The binder covers a mixed patch on a DUF427 domain-containing protein from Aurantimonadaceae: strands bearing small and branched hydrophobic side chains and an arginine, beside loops that supply a tyrosine and several charges. The binder is a nanobody, and residues are numbered sequentially along each chain rather than by an antibody convention. All structures and outcomes here are computed predictions, not laboratory measurements.

Target: MSLPSDLTFKTEAQSEPVIIRRHDAVIAATKAAVLVHAGEVPVYYVPRADVYEEHLVETEAGPAPIGTGRARFWSVTASGGGVEKAVWMLEDPTGDLESLTGHFGFDPDPFNITVG

Starting binder: QVQLQESGGGLVQAGGSLRLSCKASGISIDDYAMTWYRQAPGKERELVALIVDEDLIYTVDSVKGRFTISRDNVQNTVYLEMNNLKPEDTAVYYCNAKDRTTGRNYWGQGTQVTVSS

A model of the two together, with the target as the first chain:
């Protein structure tokens, strides 16, 4: 069940460098981001090795924000205010989503995302 | 064995300049995201500047235009050029190397920067 997602997914490699921040904390800095188009707002995914996990605290797994599977979730604990369950990793992504294995997905709302 | 050694800190008057160096051994900095952090007394450690390569450089707003991060792959060294220093820049500055494949972090021991008015 893909809620609130569309029935189709398109993944797109981001050719530009991407920095994801929460307030003054850099949560991710990567040259290998992937955009996923599943609704009106694209979602960034970043390889785990490019994520500064000291800002993340794993919380309870649940239904994936995209696709029909489950995801592991993390909350952000950066100074200036935390955000619950804003970061996730898909468990066993399949089909069009297989390239997202080992990537963190980022809720677009609570982060400042700089491209290029 | 990976080691990062910071140098170049010291006491300087406001408006002055310093250049910090972070010499790496046991790794090639090409493969790492290199970062300068700082920690002032009573404050949390904060990122100051980050360099992955020429296309991915980030400097926090509070020091933008005054601090420049750079690297020399031949010397295996990362620099932080600090200009127009202010008392609020007083802190211990730490070098960090983050492996771009595994995500593992290495830290230097830090170098003190003290800016007097």
């Amino acid at each position: 069940m893909s809620l609130p997602s569309d029935l189709t997914f398109k993944t797109e490699a981001q050719s530009e460098p991407v920095i994801i921040r929460r307030h003054d904390a850099v949560i991710a800095a990567t040259k290998a981001a992937v955009l996923v188009h599943a609704g009106e707002v694209p979602v960034y995914y970043v390889p785990r090795a490019d994520v500064y996990e000291e800002h993340l605290v794993e919380t309870e797994a649940g239904p994936a924000p995209i696709g029909t599977g489950r995801a592991r979730f993390w909350s952000v604990t950066a100074s200036g205010g935390g955000v619950e369950k804003a970061v996730w990793m898909l468990e066993d992504p399949t089909g069009d989503l297989e390239s997202l294995t080992g990537h963190f997905g980022f809720d677009p709302d609570p982060f400042n995302i700089t491209v290029g | 064995q990976v080691q990062l050694q910071e140098s170049g800190g010291g006491l300087v008057q406001a408006g002055g300049s310093l250049r910090l160096s972070c010499k790496a051994s046991g790794i090639s900095i090409d493969d790492y995201a290199m970062t300068w952090y700082r920690q002032a007394p009573g404050k949390e450690r904060e990122l100051v500047a980050l360099i992955v390569d020429e296309d991915l450089i980030y400097t926090v707003d509070s020091v933008k235009g005054r601090f420049t991060i750079s690297r020399d792959n031949v010397q295996n060294t990362v620099y932080l050029e600090m200009n127009n220093l202010k008392p609020e820049d007083t802190a211990v500055y730490y070098c960090n190397a983050k492996d771009r494949t595994t995500g593992r972090n290495y830290w230097g021991q830090g170098t003190q920067v003290t800016v007097s008015s």

Each trial mutates the baseline, the best design so far.

## Trial 1: L56G/T101R

The binder's L56, in CDR2, rests against target P17, I19, T30 and K31, while T101 in CDR3 grazes target A49. Which way does L56G/T101R shift affinity?

Prediction: Upward, and this becomes the baseline. G56 only brushes P17 and I19, and R101 still grazes A49. Binder V52 now meets target A29 and K31, although binder D53 loses its salt bridge to K31 and binder D55 nears target E16. Removing the leucine may let CDR2 settle differently, but neither mutation can be credited alone.

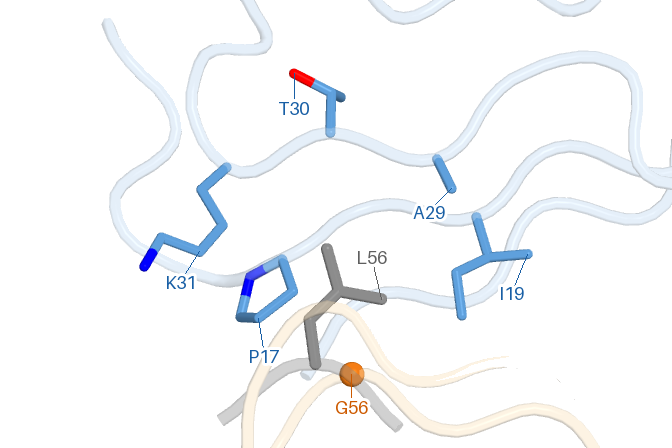
L56G beside target P17, I19, T30 and K31, with the old side chain gray, the new residue orange and the target blue. Only one of the repeated predictions is pictured each time, with dashes for its possible hydrogen bonds; the text follows the consensus of the predictions, so the two can differ.

## Trial 2: K98E

K98 in CDR3 lies against target D50 and Y52 and hydrogen-bonds to the backbone of V51. Is K98E deleterious to binding?

Prediction: Yes, severely. No reliable binding arrangement emerges. Glutamate cannot donate lysine's hydrogen bond and would bring negative charge toward D50, which probably explains the loss.

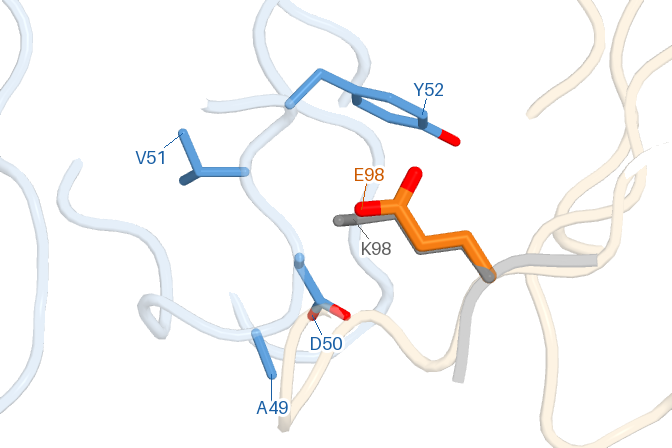
K98E overlaid on the baseline pose, near target D50, V51 and Y52.

## Trial 3: G103M

G103 in CDR3 skims target A49. How does G103M fare against the baseline?

Prediction: Far worse, with the binder's placement uncertain. Perhaps a side chain crowds this spot, or the loop needs glycine's backbone freedom.

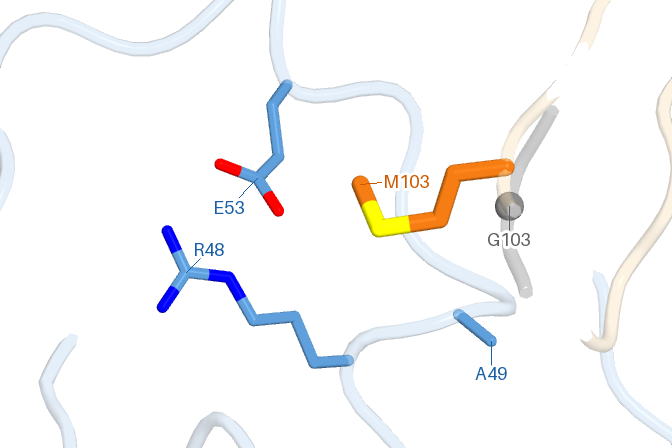
G103M near target R48, A49 and E53.

## Trial 4: D53Y/Y58K

In CDR2, D53 contacts target K31, while Y58 lies across target I19, R21 and V26, hydrogen-bonding to R21 and D24. Does D53Y/Y58K bind less or more avidly?

Prediction: Much less avidly, and no convincing complex forms. Lysine would replace a broad ring with a positive charge beside R21, a plausible penalty, though D53Y may contribute.

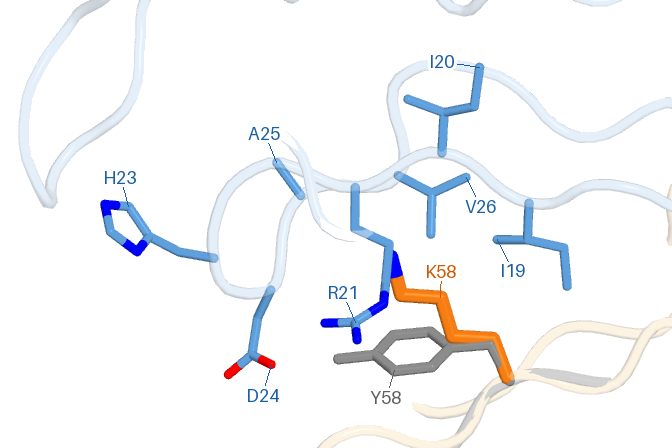
Y58K overlaid on the baseline pose, near target I19, R21, D24 and V26.

## Trial 5: Y58K/G103D

Binder Y58 covers target I19, R21 and V26, and binder G103 lightly touches A49. Is Y58K/G103D a better binder than the baseline?

Prediction: No, a far poorer one, without a settled position on the target. Both positions have changed in earlier losses, so either mutation could be responsible.

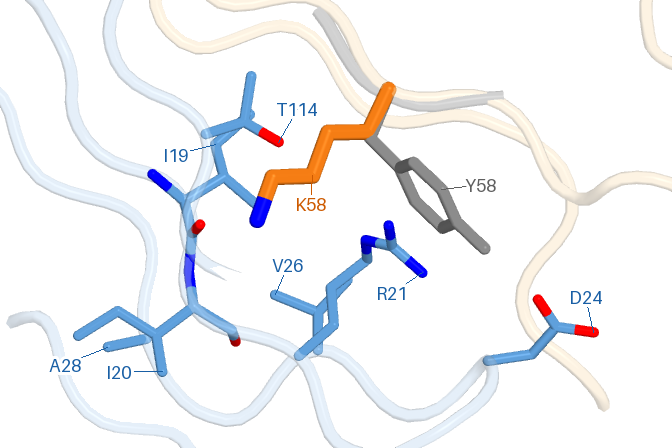
Y58K on the baseline pose, among target I19, R21 and V26.

## Trial 6: Y58F

Binder Y58 combines ring packing with hydrogen bonds to target R21 and D24. Does Y58F, which removes its hydroxyl, weaken binding?

Prediction: No, binding is about unchanged, and the baseline keeps tyrosine. F58 loses the hydrogen bonds but still covers I19, R21 and V26, suggesting that the ring does most of the work.

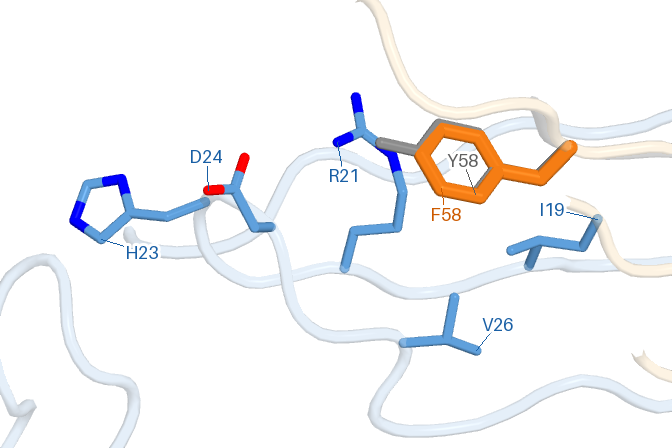
Y58F with target I19, R21, D24 and V26.

## Trial 7: D55N

D55 in CDR2 touches target P17 and sits near E16. In which direction does D55N move affinity?

Prediction: Affinity likely rises, and D55N joins the baseline. N55 keeps the P17 contact and adds target G116. A neutral amide of similar size probably relieves repulsion from E16.

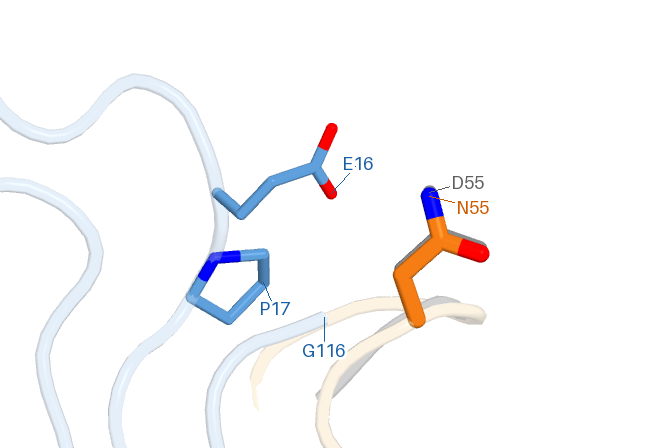
D55N with target E16, P17 and G116.

## Trial 8: L50F/Y58W

L50 in CDR2 nestles against target A29 and Y52, while binder Y58 covers I19, R21 and V26. Does L50F/Y58W harm binding?

Prediction: Yes, greatly, leaving no dependable docked structure. Both residues stay hydrophobic but grow, so one or both may overfill the available space.

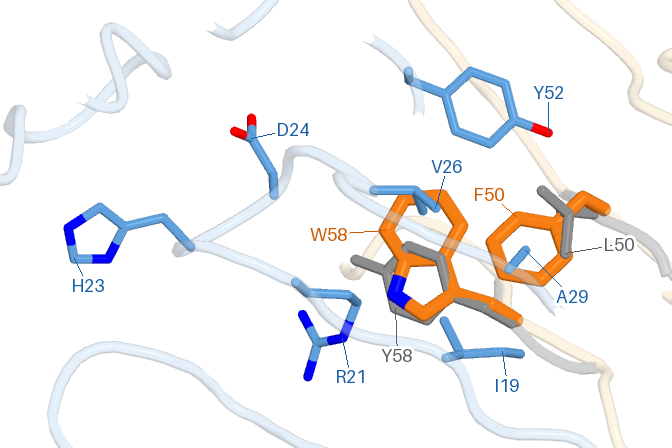
L50F/Y58W overlaid on the baseline pose, near target I19, R21, V26, A29 and Y52.

## Trial 9: D53E/Y58R

Binder D53 leans on target K31, and binder Y58 hydrogen-bonds to R21 while covering I19 and V26. How does D53E/Y58R compare with the baseline?

Prediction: It fares much worse, and its orientation is unresolved. Arginine beside target R21 is the likelier culprit, although the longer acid at 53 is not tested alone.

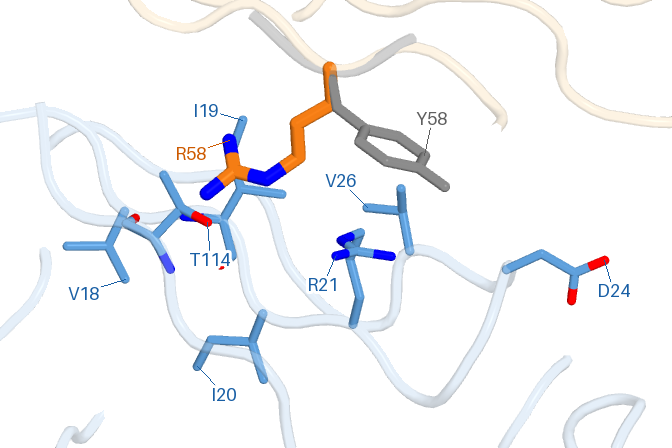
Y58R on the baseline pose, near target I19, R21 and V26.

## Trial 10: L50H/R100K

Binder L50 contacts target A29 and Y52, and R100 in CDR3 lies against the similarly charged target K31. Is L50H/R100K a more or less avid binder?

Prediction: Far less avid, with no clear fit to the target. R100K preserves charge, so suspicion falls mainly, though not conclusively, on a polar histidine in a hydrophobic site.

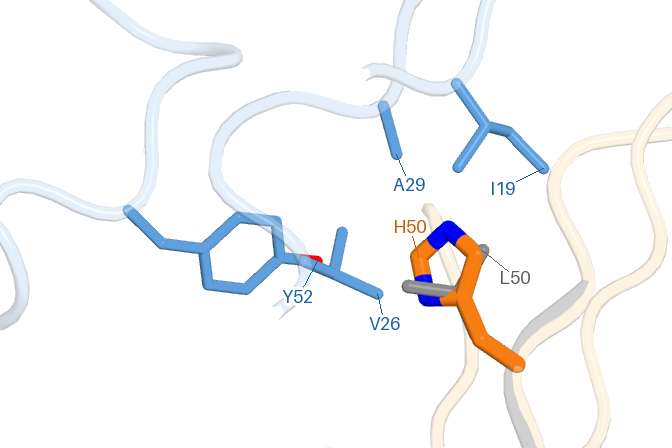
L50H on the baseline pose, near target I19, V26, A29 and Y52.

## Trial 11: Y58Q

The ring of binder Y58 spans target I19, R21 and V26. Does Y58Q, with a neutral amide there, make a better binder?

Prediction: No, a much poorer one that cannot be placed reliably. Since phenylalanine is tolerated, the lost ring is the likely cause, even with no added charge.

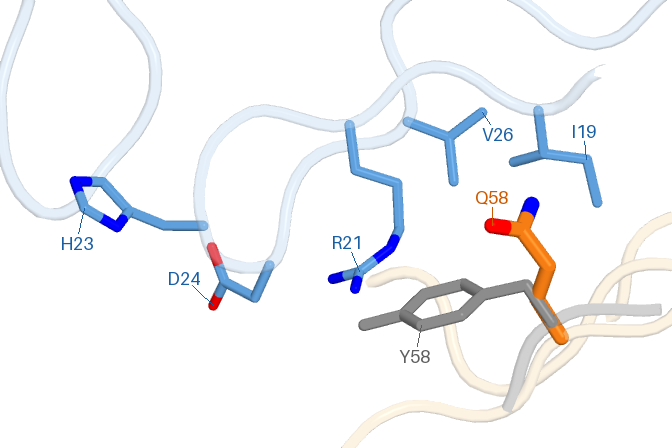
Y58Q overlaid on the baseline pose, near target I19, R21 and V26.

## Trial 12: I29L/N105Q

Neither I29 in CDR1 nor N105 in CDR3 touches the target consistently. Does I29L/N105Q make the binder weaker?

Prediction: No, stronger, and both mutations enter the baseline. Q105 rests on target Y52 and hydrogen-bonds to E54, while L29 makes no lasting contact. Binder D30 loses a salt bridge to target K31, and binder N55 leaves G116. Glutamine's extra reach plausibly explains the gain, but L29 could help indirectly.

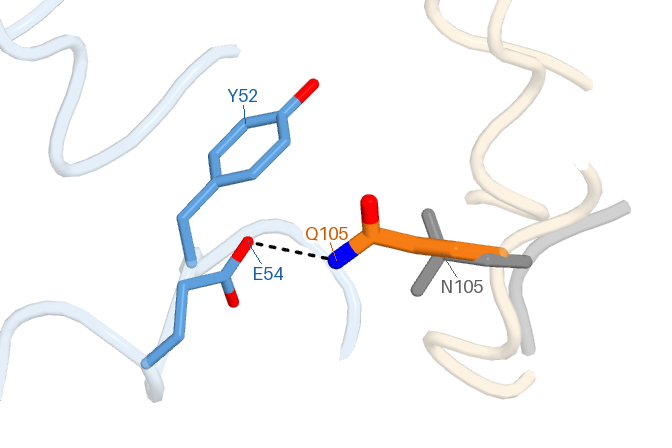
N105Q with target Y52 and E54.

## Trial 13: L50F/G56T

Binder L50 now contacts target I19, V26, A29 and Y52, and binder G56 brushes P17 and I19. Where does L50F/G56T send affinity?

Prediction: Sharply downward, with no well-defined complex. Phenylalanine may not fit the leucine's site, and threonine may crowd CDR2 against the target; the effects cannot be separated.

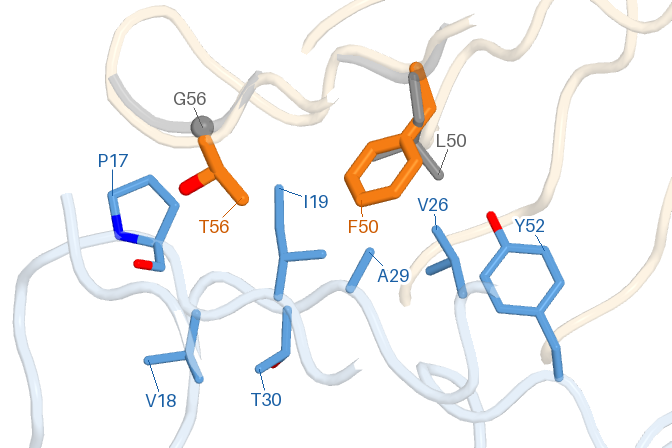
L50F/G56T on the baseline pose, near target P17, I19, V26, A29 and Y52.

## Trial 14: D30G/G103L

D30 in CDR1 makes a backbone hydrogen bond to target K31, and binder G103 skims A49. Is D30G/G103L detrimental?

Prediction: Yes, strongly. Yet G30 keeps the hydrogen bond, L103 meets target R48 and A49, and binder D61 no longer sits close to the like-charged target D24. These contacts do not explain the loss.

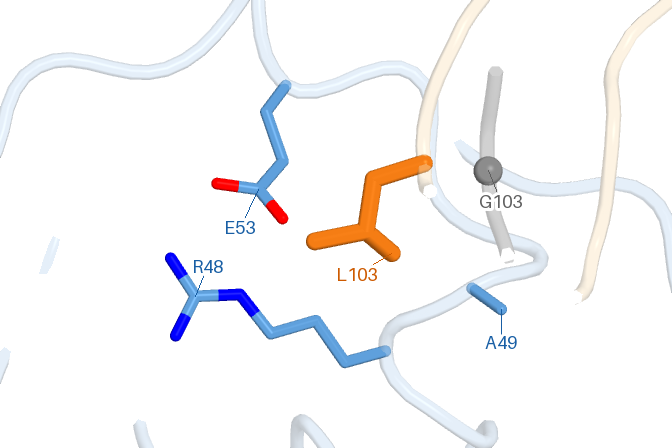
G103L near target R48, A49 and E53.

## Trial 15: T35I/G56K

T35 in CDR1 just reaches target Y52, and binder G56 grazes P17 and I19. How does T35I/G56K fare?

Prediction: Far worse, with no trustworthy binding geometry. Lysine adds bulk and a positive charge in the neighborhood of target K31, which may be unfavorable, though isoleucine could also disturb the fit.

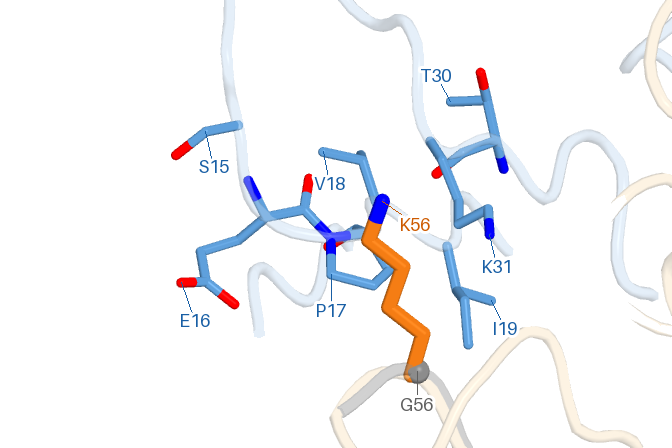
G56K on the baseline pose, near target E16, P17, I19 and K31.

## Trial 16: L50V/G56W

Binder L50 sits among target I19, V26, A29 and Y52, while binder G56 lightly meets P17 and I19. Does L50V/G56W bind less or more tightly?

Prediction: Much less tightly, and its position is undetermined. Valine may be too short for the leucine's contacts, tryptophan too large for the glycine's place, or both.

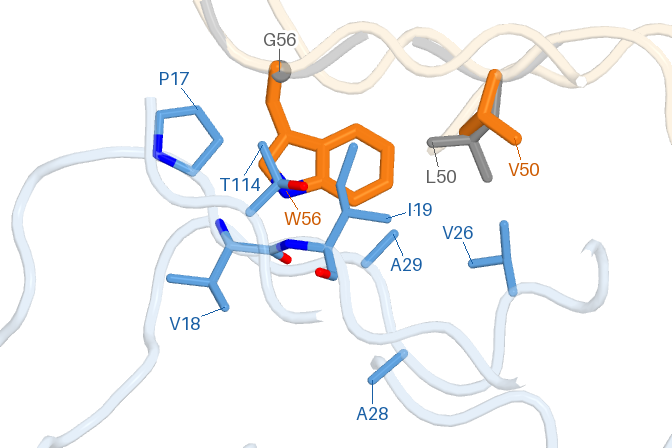
L50V/G56W overlaid on the baseline pose, near target P17, I19, V26 and A29.

## Trial 17: D53Y/Y58R

Binder D53 touches target K31, and binder Y58 engages I19, R21, D24 and V26. Does D53Y/Y58R outperform the baseline?

Prediction: No, it is far poorer and finds no consistent seat. Losing the ring at 58 again offers an explanation, with the share of D53Y unknown.

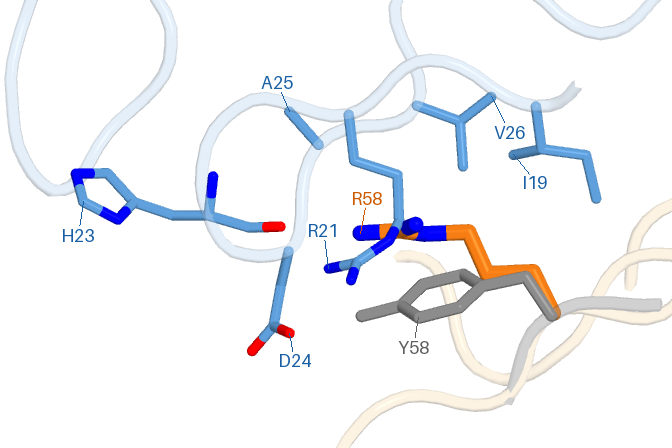
Y58R on the baseline pose, near target I19, R21, D24 and V26.

## What the target wants

The best design carries I29L/D55N/L56G/T101R/N105Q. It is predicted to bind far better than the start, through a confidently modelled interface.

Final binder: QVQLQESGGGLVQAGGSLRLSCKASGISLDDYAMTWYRQAPGKERELVALIVDENGIYTVDSVKGRFTISRDNVQNTVYLEMNNLKPEDTAVYYCNAKDRRTGRQYWGQGTQVTVSS

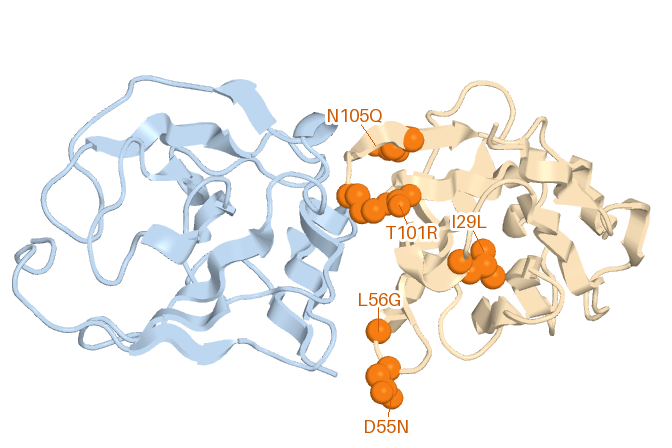
The final complex, with the target pale blue, the binder pale orange and the mutated side chains as orange spheres.

The predictions favor a closely fitted hydrophobic center: tyrosine or phenylalanine at binder position 58, over target I19, R21 and V26, and leucine at 50, against I19, V26, A29 and Y52. Around it they favor lysine at binder 98, beside target D50 and the V51 backbone, and neutral asparagine at 55, near target E16. Glutamine at binder 105, reaching target Y52 and E54, and glycine at 56 also appear useful, although the evidence for these, as for L50, comes from paired mutations.

The predictions argue against trading the ring at binder 58 for a polar or charged chain, placing acids beside the target's acids, and adding bulk at binder 103 and probably at 50 and 56.